The binder covered a largely hydrophobic patch on a Streptococcus addiction module toxin of the RelE/StbE family, where a phenylalanine, two valines and a tyrosine lay among charged side chains. The binder was a 69-residue minibinder that laid two helices across this surface. All structures and binding effects described here were computed, and confirming them would take experiments.

Target sequence: MDYKKYQIIYAPDVLEKLKEIRDYISQNYSSTSGQHKMEQIISDIEKLEVFPEVGFDADEKYGSKISKYHSTRGYTLSKDYIVLYHIEEEENRVVIDYLLPTRSDYMKLFK

Starting binder: SKRREQIRELRAQMRSLHREFAEAFSELRRAARQDENADEDEVEDQIDNLFDQFERRMKALKRKLAALQ

This is the structural model for those sequences.
């Protein structure tokens, strides 16, 4: 590899959420639409392999430390979802901590 | 040896291209953070445009590298 790429690690709850999004769309529209949406979300997340700095500082934006152990960044996916993630620089990994609807009151979930 | 030098130069260009865009994304986020009136949709469009530019230019370099191998 000619430039640095991070390994993407999905928290188990995020994997479950991806499946739920696919299944919801499949049940209400078509399995092709559900698969396409899930692949679109994954493709957007994979941009963080190359440019994890594209995300905003989530702790600052929301005025609260989301994790006691690391800083948290956020990245908006196609206006529908936000991923919250952190960078484990020594391990060369980006860990996807949350996948949340853009318009949810998700800060209540961290308190 | 000339071919090997060309390969090394292309790989250096790929690293430089990645650094250029890492800096562009960092600056875009810094500027958006400092502008209280920043339109988030516009910021997202700028991010998408930067990704498209990076992918096009990196693909062109990868094609040149493949032609030498």

## Variant 1: Phe25→Met

Binder Phe25, in helix 1, rested against target Phe51 and Val54. With methionine swapped in, the design ended up a stronger predicted binder and became the parent sequence. Met25 kept both contacts, while binder Glu40 reached target Phe56 and binder Glu44 engaged target Tyr75 and Thr76. A few other contacts disappeared, but the flexible side chain may have let helix 2 settle closer.

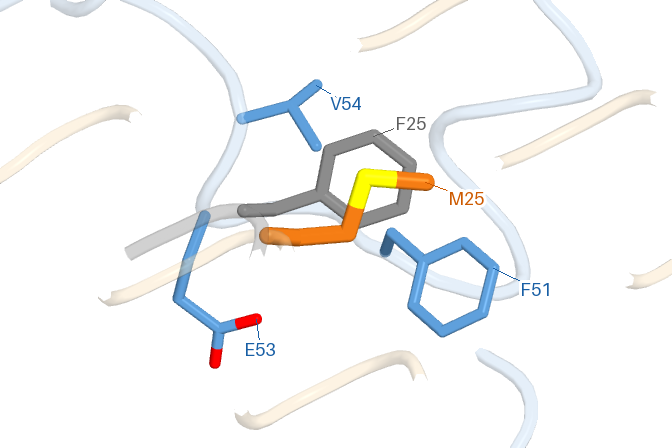
Phe25→Met, with the old side chain gray, the new one orange, and target Phe51, Glu53 and Val54 blue. Only one of the repeated predictions is pictured each time, with dashes for its possible hydrogen bonds; the discussion ignores those that don't recur across predictions.

## Variant 2: Glu44→His, Lys62→Glu

In helix 2, Glu44 hydrogen-bonded to target Tyr75 and Thr76, while binder Lys62 sat near the like-charged target Lys5. Placed in the parent sequence, these mutations left predicted binding about where it was and were not kept. His44 retained the packing and the bond to the target's Thr76 backbone, and Glu62 had no lasting contact. Lost hydrogen bonds may have offset any relief from repulsion.

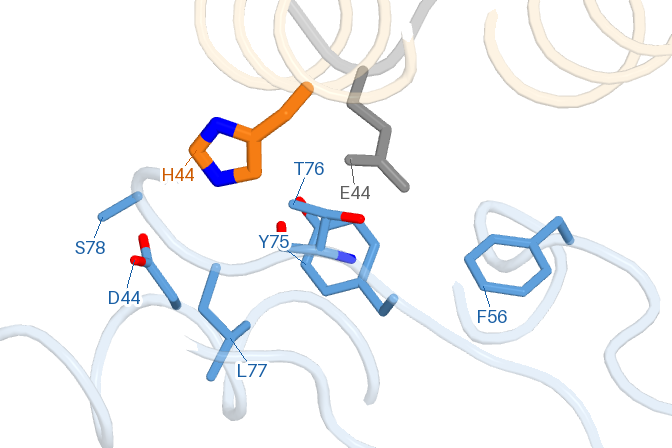
Glu44→His beside target Asp44, Phe56, Tyr75 and Thr76.

## Variant 3: Arg29→Lys, Phe51→Tyr

Binder Arg29, in helix 1, hydrogen-bonded to the target's Val54 backbone and lay against its Gly55 and Phe56. The binder's own Phe51, in helix 2, touched target Lys47 and Phe51. The double change did not appreciably alter computed binding and was dropped. The binder adopted another pose in which neither new residue held a contact, so the contacts did not explain the tie.

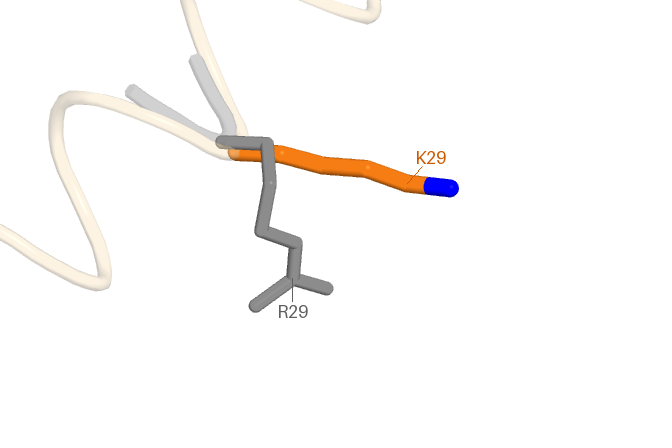
Arg29→Lys with the binders superimposed and no target residue near enough to draw.

## Variant 4: Arg29→Glu, Phe54→Lys

Besides Arg29 and its backbone bond, this replaced binder Phe54, which nestled against target Tyr3, Val50 and Phe51. The result was a far weaker predicted binder. The pose changed, leaving both new residues without stable partners. Glutamate cannot donate arginine's hydrogen bond, and lysine probably suited the hydrophobic patch poorly.

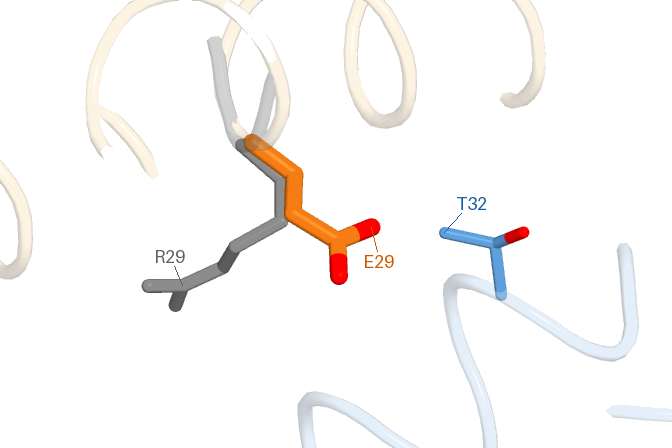
Arg29→Glu with the binders superimposed, near target Thr32.

## Variant 5: Ile47→Val, Phe54→Trp

On helix 2, Ile47 touched target Val54 and Tyr75, and Phe54 met target Tyr3, Val50 and Phe51. Together the mutations shifted modelled binding favorably, and both joined Met25 in the parent sequence. Each kept its partners, while binder Met25 gained target Glu53 and binder Glu44 shifted toward target Leu77 and Asp44. The larger ring may have covered the patch better, though neither mutation was tested alone.

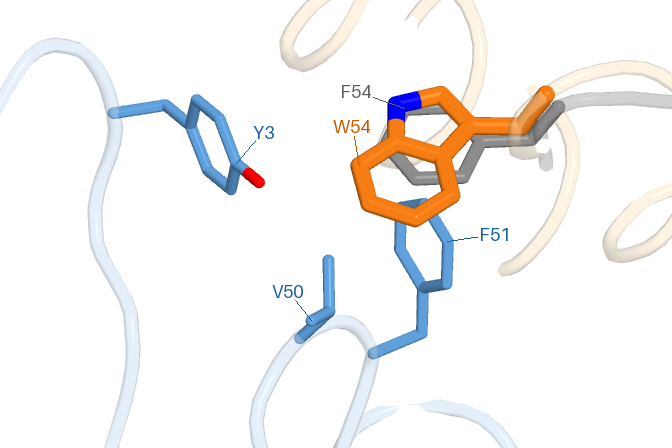
Phe54→Trp against target Tyr3, Val50 and Phe51.

## Variant 6: Met25→Gln

Binder Met25 lay on target Phe51, Glu53 and Val54. Swapped into the parent sequence, glutamine severely impaired predicted binding. No reliable bound arrangement emerged. The two side chains are similar in length, so the likely problem was burying a polar amide against nonpolar groups.

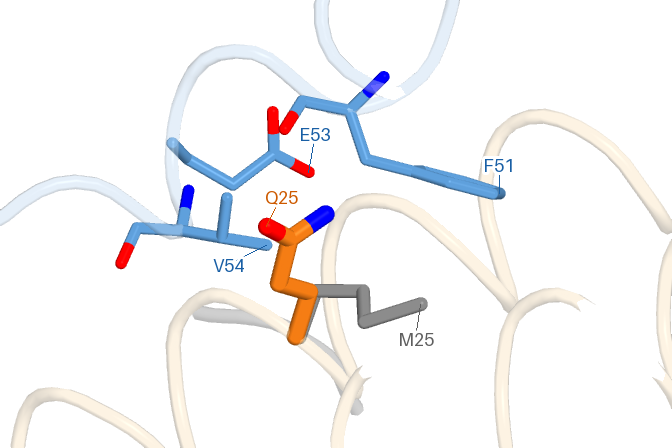
Met25→Gln overlaid on the parent pose, beside target Phe51, Glu53 and Val54.

## Variant 7: Arg15→Ala, Phe21→Lys

In helix 1, Arg15 touched target Asp2 and Phe21 touched target Phe51. With both replaced, the binder ended up weaker in the prediction. It took a different pose, with Ala15 making no consistent contact and Lys21 still on target Phe51, probably a poorer partner for that ring than another aromatic.

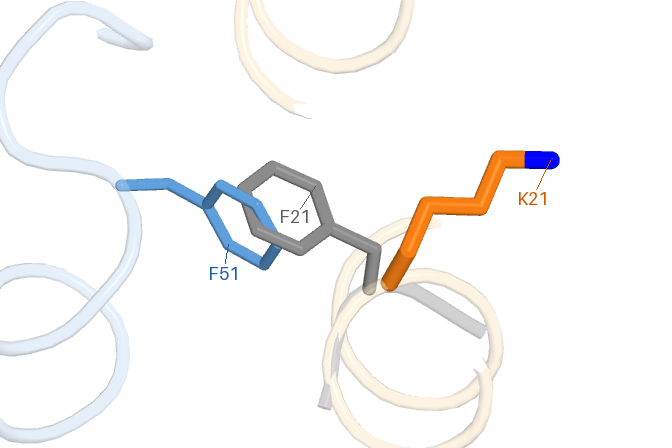
Phe21→Lys with the binders superimposed, beside target Phe51.

## Variant 8: His18→Phe

Binder His18, in helix 1, sat against target Tyr3 and Phe51 and hydrogen-bonded to the target's Val50 backbone. Phenylalanine, placed there, shifted computed binding sharply for the worse. The binder could not be placed with confidence, suggesting that a ring without a hydrogen-bonding nitrogen was not enough.

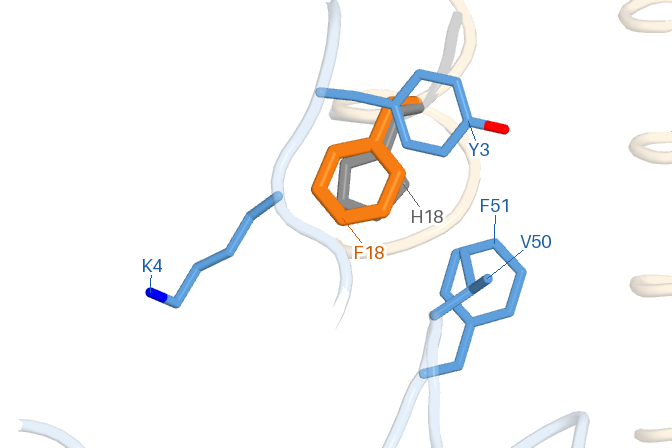
His18→Phe overlaid on the parent pose, among target Tyr3, Lys4, Val50 and Phe51.

## Variant 9: Arg33→Lys

Binder Arg33, in helix 1, formed a salt bridge with target Glu60. The change to lysine did not noticeably alter predicted binding, and arginine stayed. Lys33 made the same bridge, so either positive side chain appeared to serve.

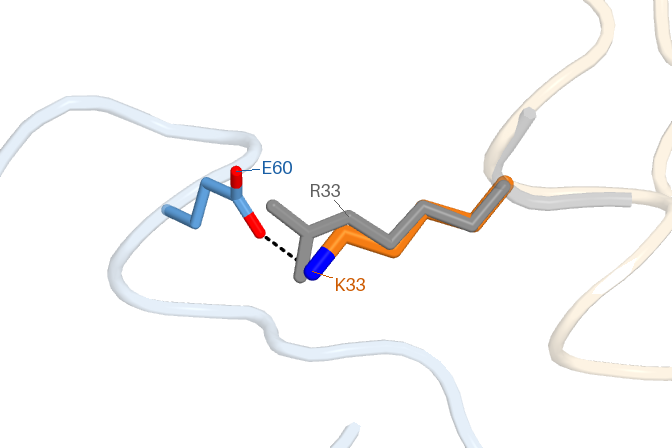
Arg33→Lys beside target Glu60.

## Variant 10: His18→Asn

This again replaced the histidine touching target Tyr3, Val50 and Phe51. With asparagine in, the design came out a far weaker predicted binder, lacking a dependable pose. Asparagine can donate a hydrogen bond but is shorter and has no ring, so the site likely needed packing and bonding together.

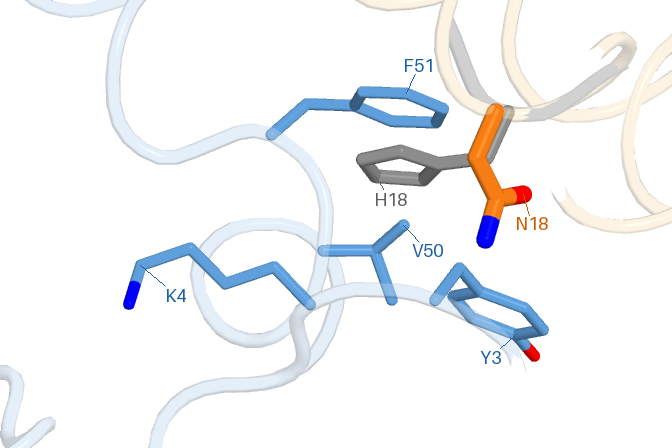
His18→Asn overlaid on the parent pose, among target Tyr3, Lys4, Val50 and Phe51.

## Variant 11: Glu40→Tyr

Binder Glu40, in helix 2, leaned on target Phe56. Tyrosine, placed in the parent sequence, moved modelled binding very unfavorably. It only grazed target Lys61 and Thr76, and binder Arg29 switched its backbone bond from target Val54 to Glu53, nearing the positive target Arg73. The bulky ring may have disturbed this whole edge.

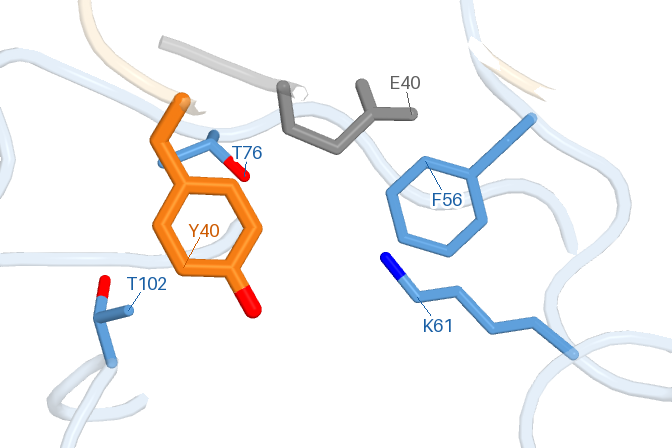
Glu40→Tyr near target Phe56, Lys61, Thr76 and Thr102.

## Variant 12: Ala22→Val, Glu44→Arg

Binder Ala22 touched target Phe51. Binder Glu44 lay by target Leu77 and Asp44 and bonded to the backbone of target Ser78 and Lys79. The paired change greatly impaired predicted binding, and no trustworthy complex resulted. Either larger side chain could have crowded the interface.

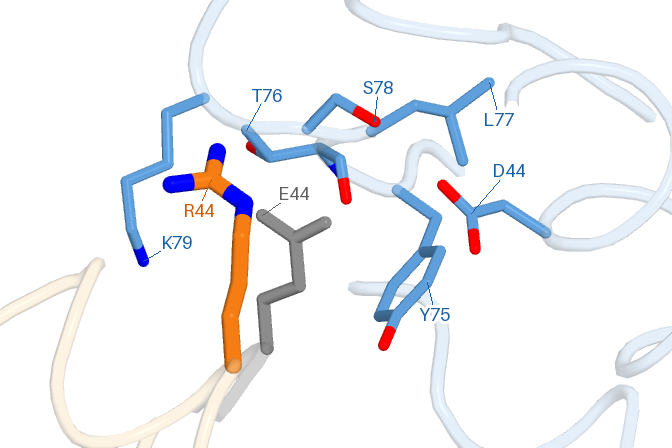
Glu44→Arg overlaid on the parent pose, near target Asp44 and Tyr75 through Lys79.

## Variant 13: Arg29→Tyr, Phe51→Met

Binder Arg29 held the target's Val54 to Phe56 stretch, and binder Phe51 met target Lys47 and Phe51. Swapping both gave a much weaker binder in the model. Its placement was uncertain, and losing arginine's backbone bond or the aromatic packing at binder position 51 could have contributed.

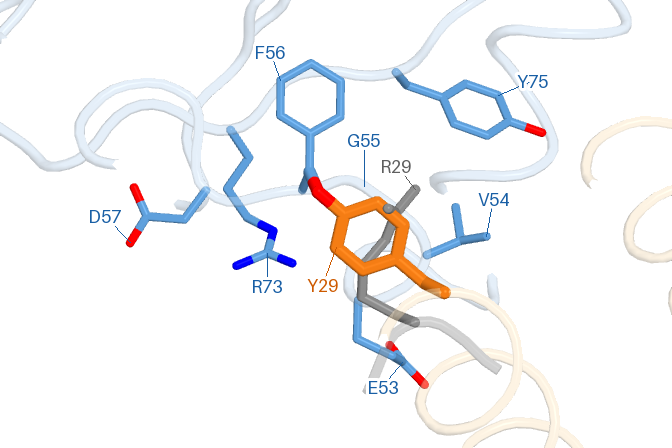
Arg29→Tyr near target Glu53 through Asp57, Arg73 and Tyr75.

## Variant 14: Phe21→Met, Glu40→Asp

Binder Phe21 and Glu40 contacted target Phe51 and Phe56, respectively. In the parent sequence, these mutations shifted predicted binding steeply downward. Met21 kept its partner, but Asp40 merely brushed target Lys61. As with tyrosine at that position, losing target Phe56 may have mattered, although Met21 could have shared the blame.

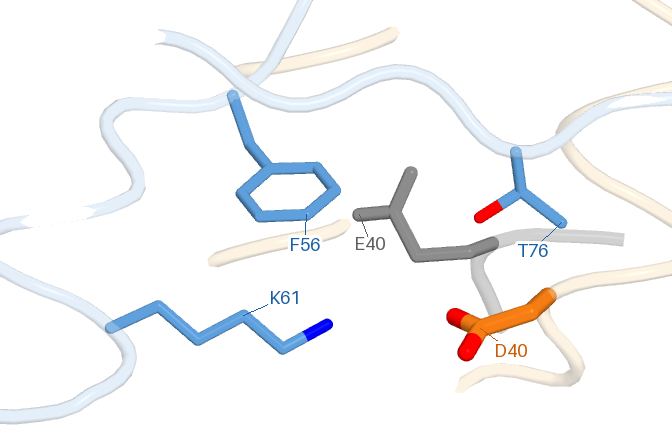
Glu40→Asp near target Phe56, Lys61 and Thr76.

## Variant 15: His18→Trp, Phe21→Trp

Both binder residues touched target Phe51, with His18 also bonding to the target's Val50 backbone. Introducing two tryptophans badly impaired computed binding. No convincing pose was found, perhaps because the larger rings could not fit while preserving that bond.

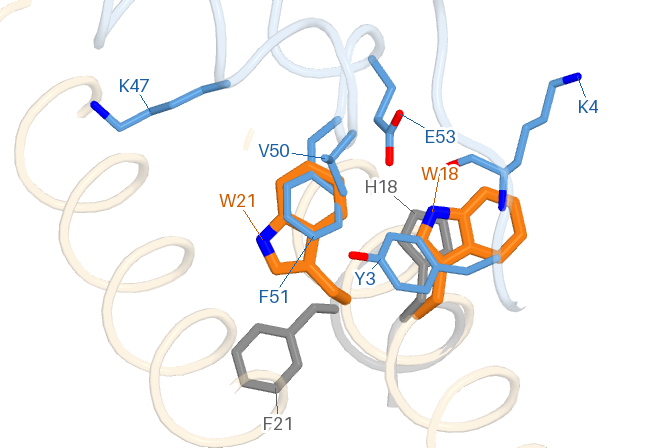
His18→Trp and Phe21→Trp overlaid on the parent pose, around target Tyr3, Val50 and Phe51.

## Variant 16: Glu44→Ser, Phe51→Tyr

Binder Glu44 bonded to the target backbone but sat near the negative target Asp44, and binder Phe51 touched target Lys47 and Phe51. With both swapped, the design ended up a stronger predicted binder and became the parent sequence. Ser44 lay against target Tyr75 and bonded to the target's Thr76 backbone, while Tyr51 kept the old partners. Relief of charge repulsion was a plausible reason, but neither mutation was isolated.

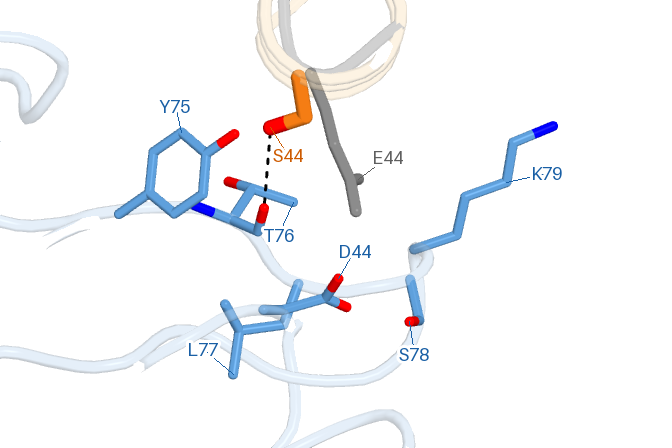
Glu44→Ser near target Asp44 and Tyr75 through Lys79.

## Variant 17: Asp41→His, Met58→His

In helix 2, Asp41 touched target Lys79 and Met58 touched target Tyr3. The histidines left expected binding essentially where it was and were not retained. Both kept those contacts. His41 added target Thr76, while binder Lys62 lost a hydrogen bond to target Tyr3, possibly an even trade.

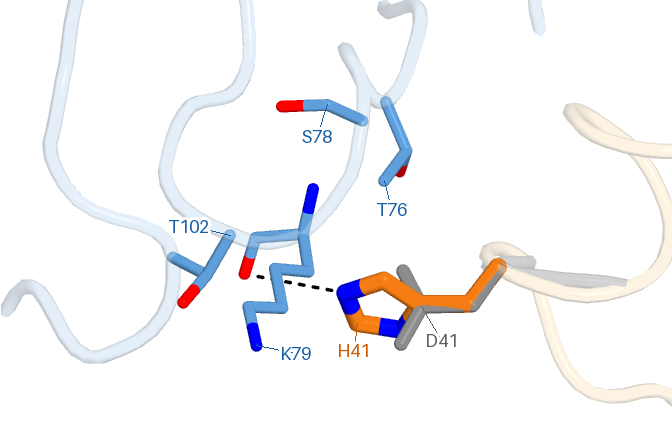
Asp41→His near target Thr76, Ser78, Lys79 and Thr102.

## Variant 18: Ser26→Lys, Arg29→Phe

Binder Ser26 only skimmed target Glu53, whereas binder Arg29 bonded to the backbone of target Val54 and Gly55. Swapped into the parent sequence, the pair strongly impaired predicted binding and left the pose unresolved. Phenylalanine cannot make those bonds, a likely cost, though lysine's share was unknown.

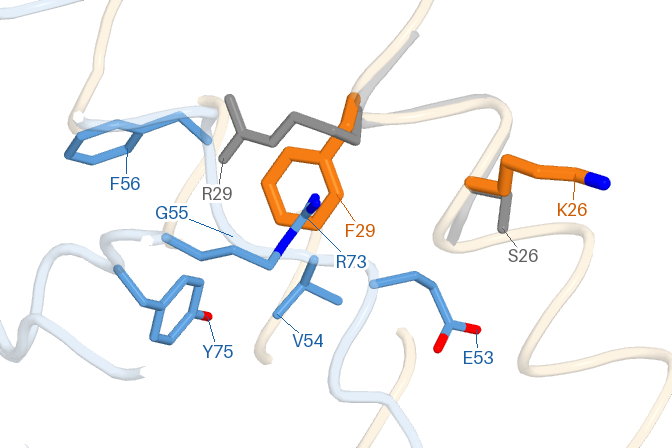
Arg29→Phe and Ser26→Lys overlaid on the parent pose, near target Glu53 through Phe56, Arg73 and Tyr75.

## The resulting design

Variant 16 was the best overall, carrying Phe25→Met, Glu44→Ser, Ile47→Val, Phe51→Tyr and Phe54→Trp. It was predicted to bind far better than the start, with a confidently modelled interface.

Final binder: SKRREQIRELRAQMRSLHREFAEAMSELRRAARQDENADEDEVSDQVDNLYDQWERRMKALKRKLAALQ

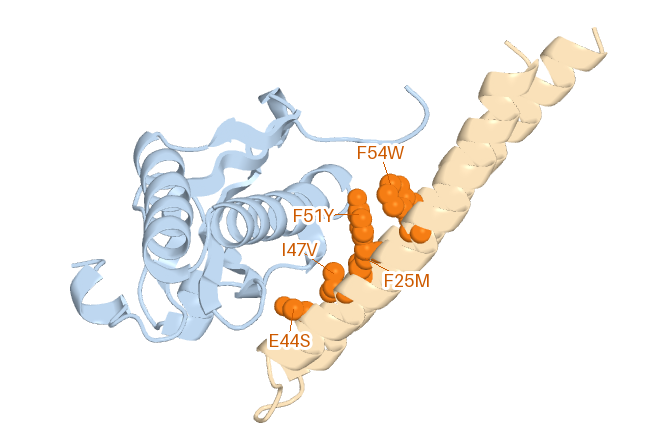
The final complex, with the target pale blue, the binder pale orange and the mutated side chains as orange spheres.

The predictions favored a mostly hydrophobic binder face over target Tyr3, Val50, Phe51 and Val54. On the binder, that meant aromatics at 21, 51 and 54, methionine at 25, and compact alanine and valine at 22 and 47. His18 supplied both a ring and a backbone hydrogen bond, and none of its tested replacements was tolerated. Around this core, they favored binder Arg29 against the target backbone, Glu40 on target Phe56, a positive residue at 33 facing target Glu60, and small, neutral serine at 44.

The clearest things to avoid in the binder were replacing His18, a polar amide at 25 and a bulky ring at 40. Paired mutations also argued, less directly, against lysine at 21 or 54, aromatic or acidic residues at 29, aspartate at 40 and arginine at 44.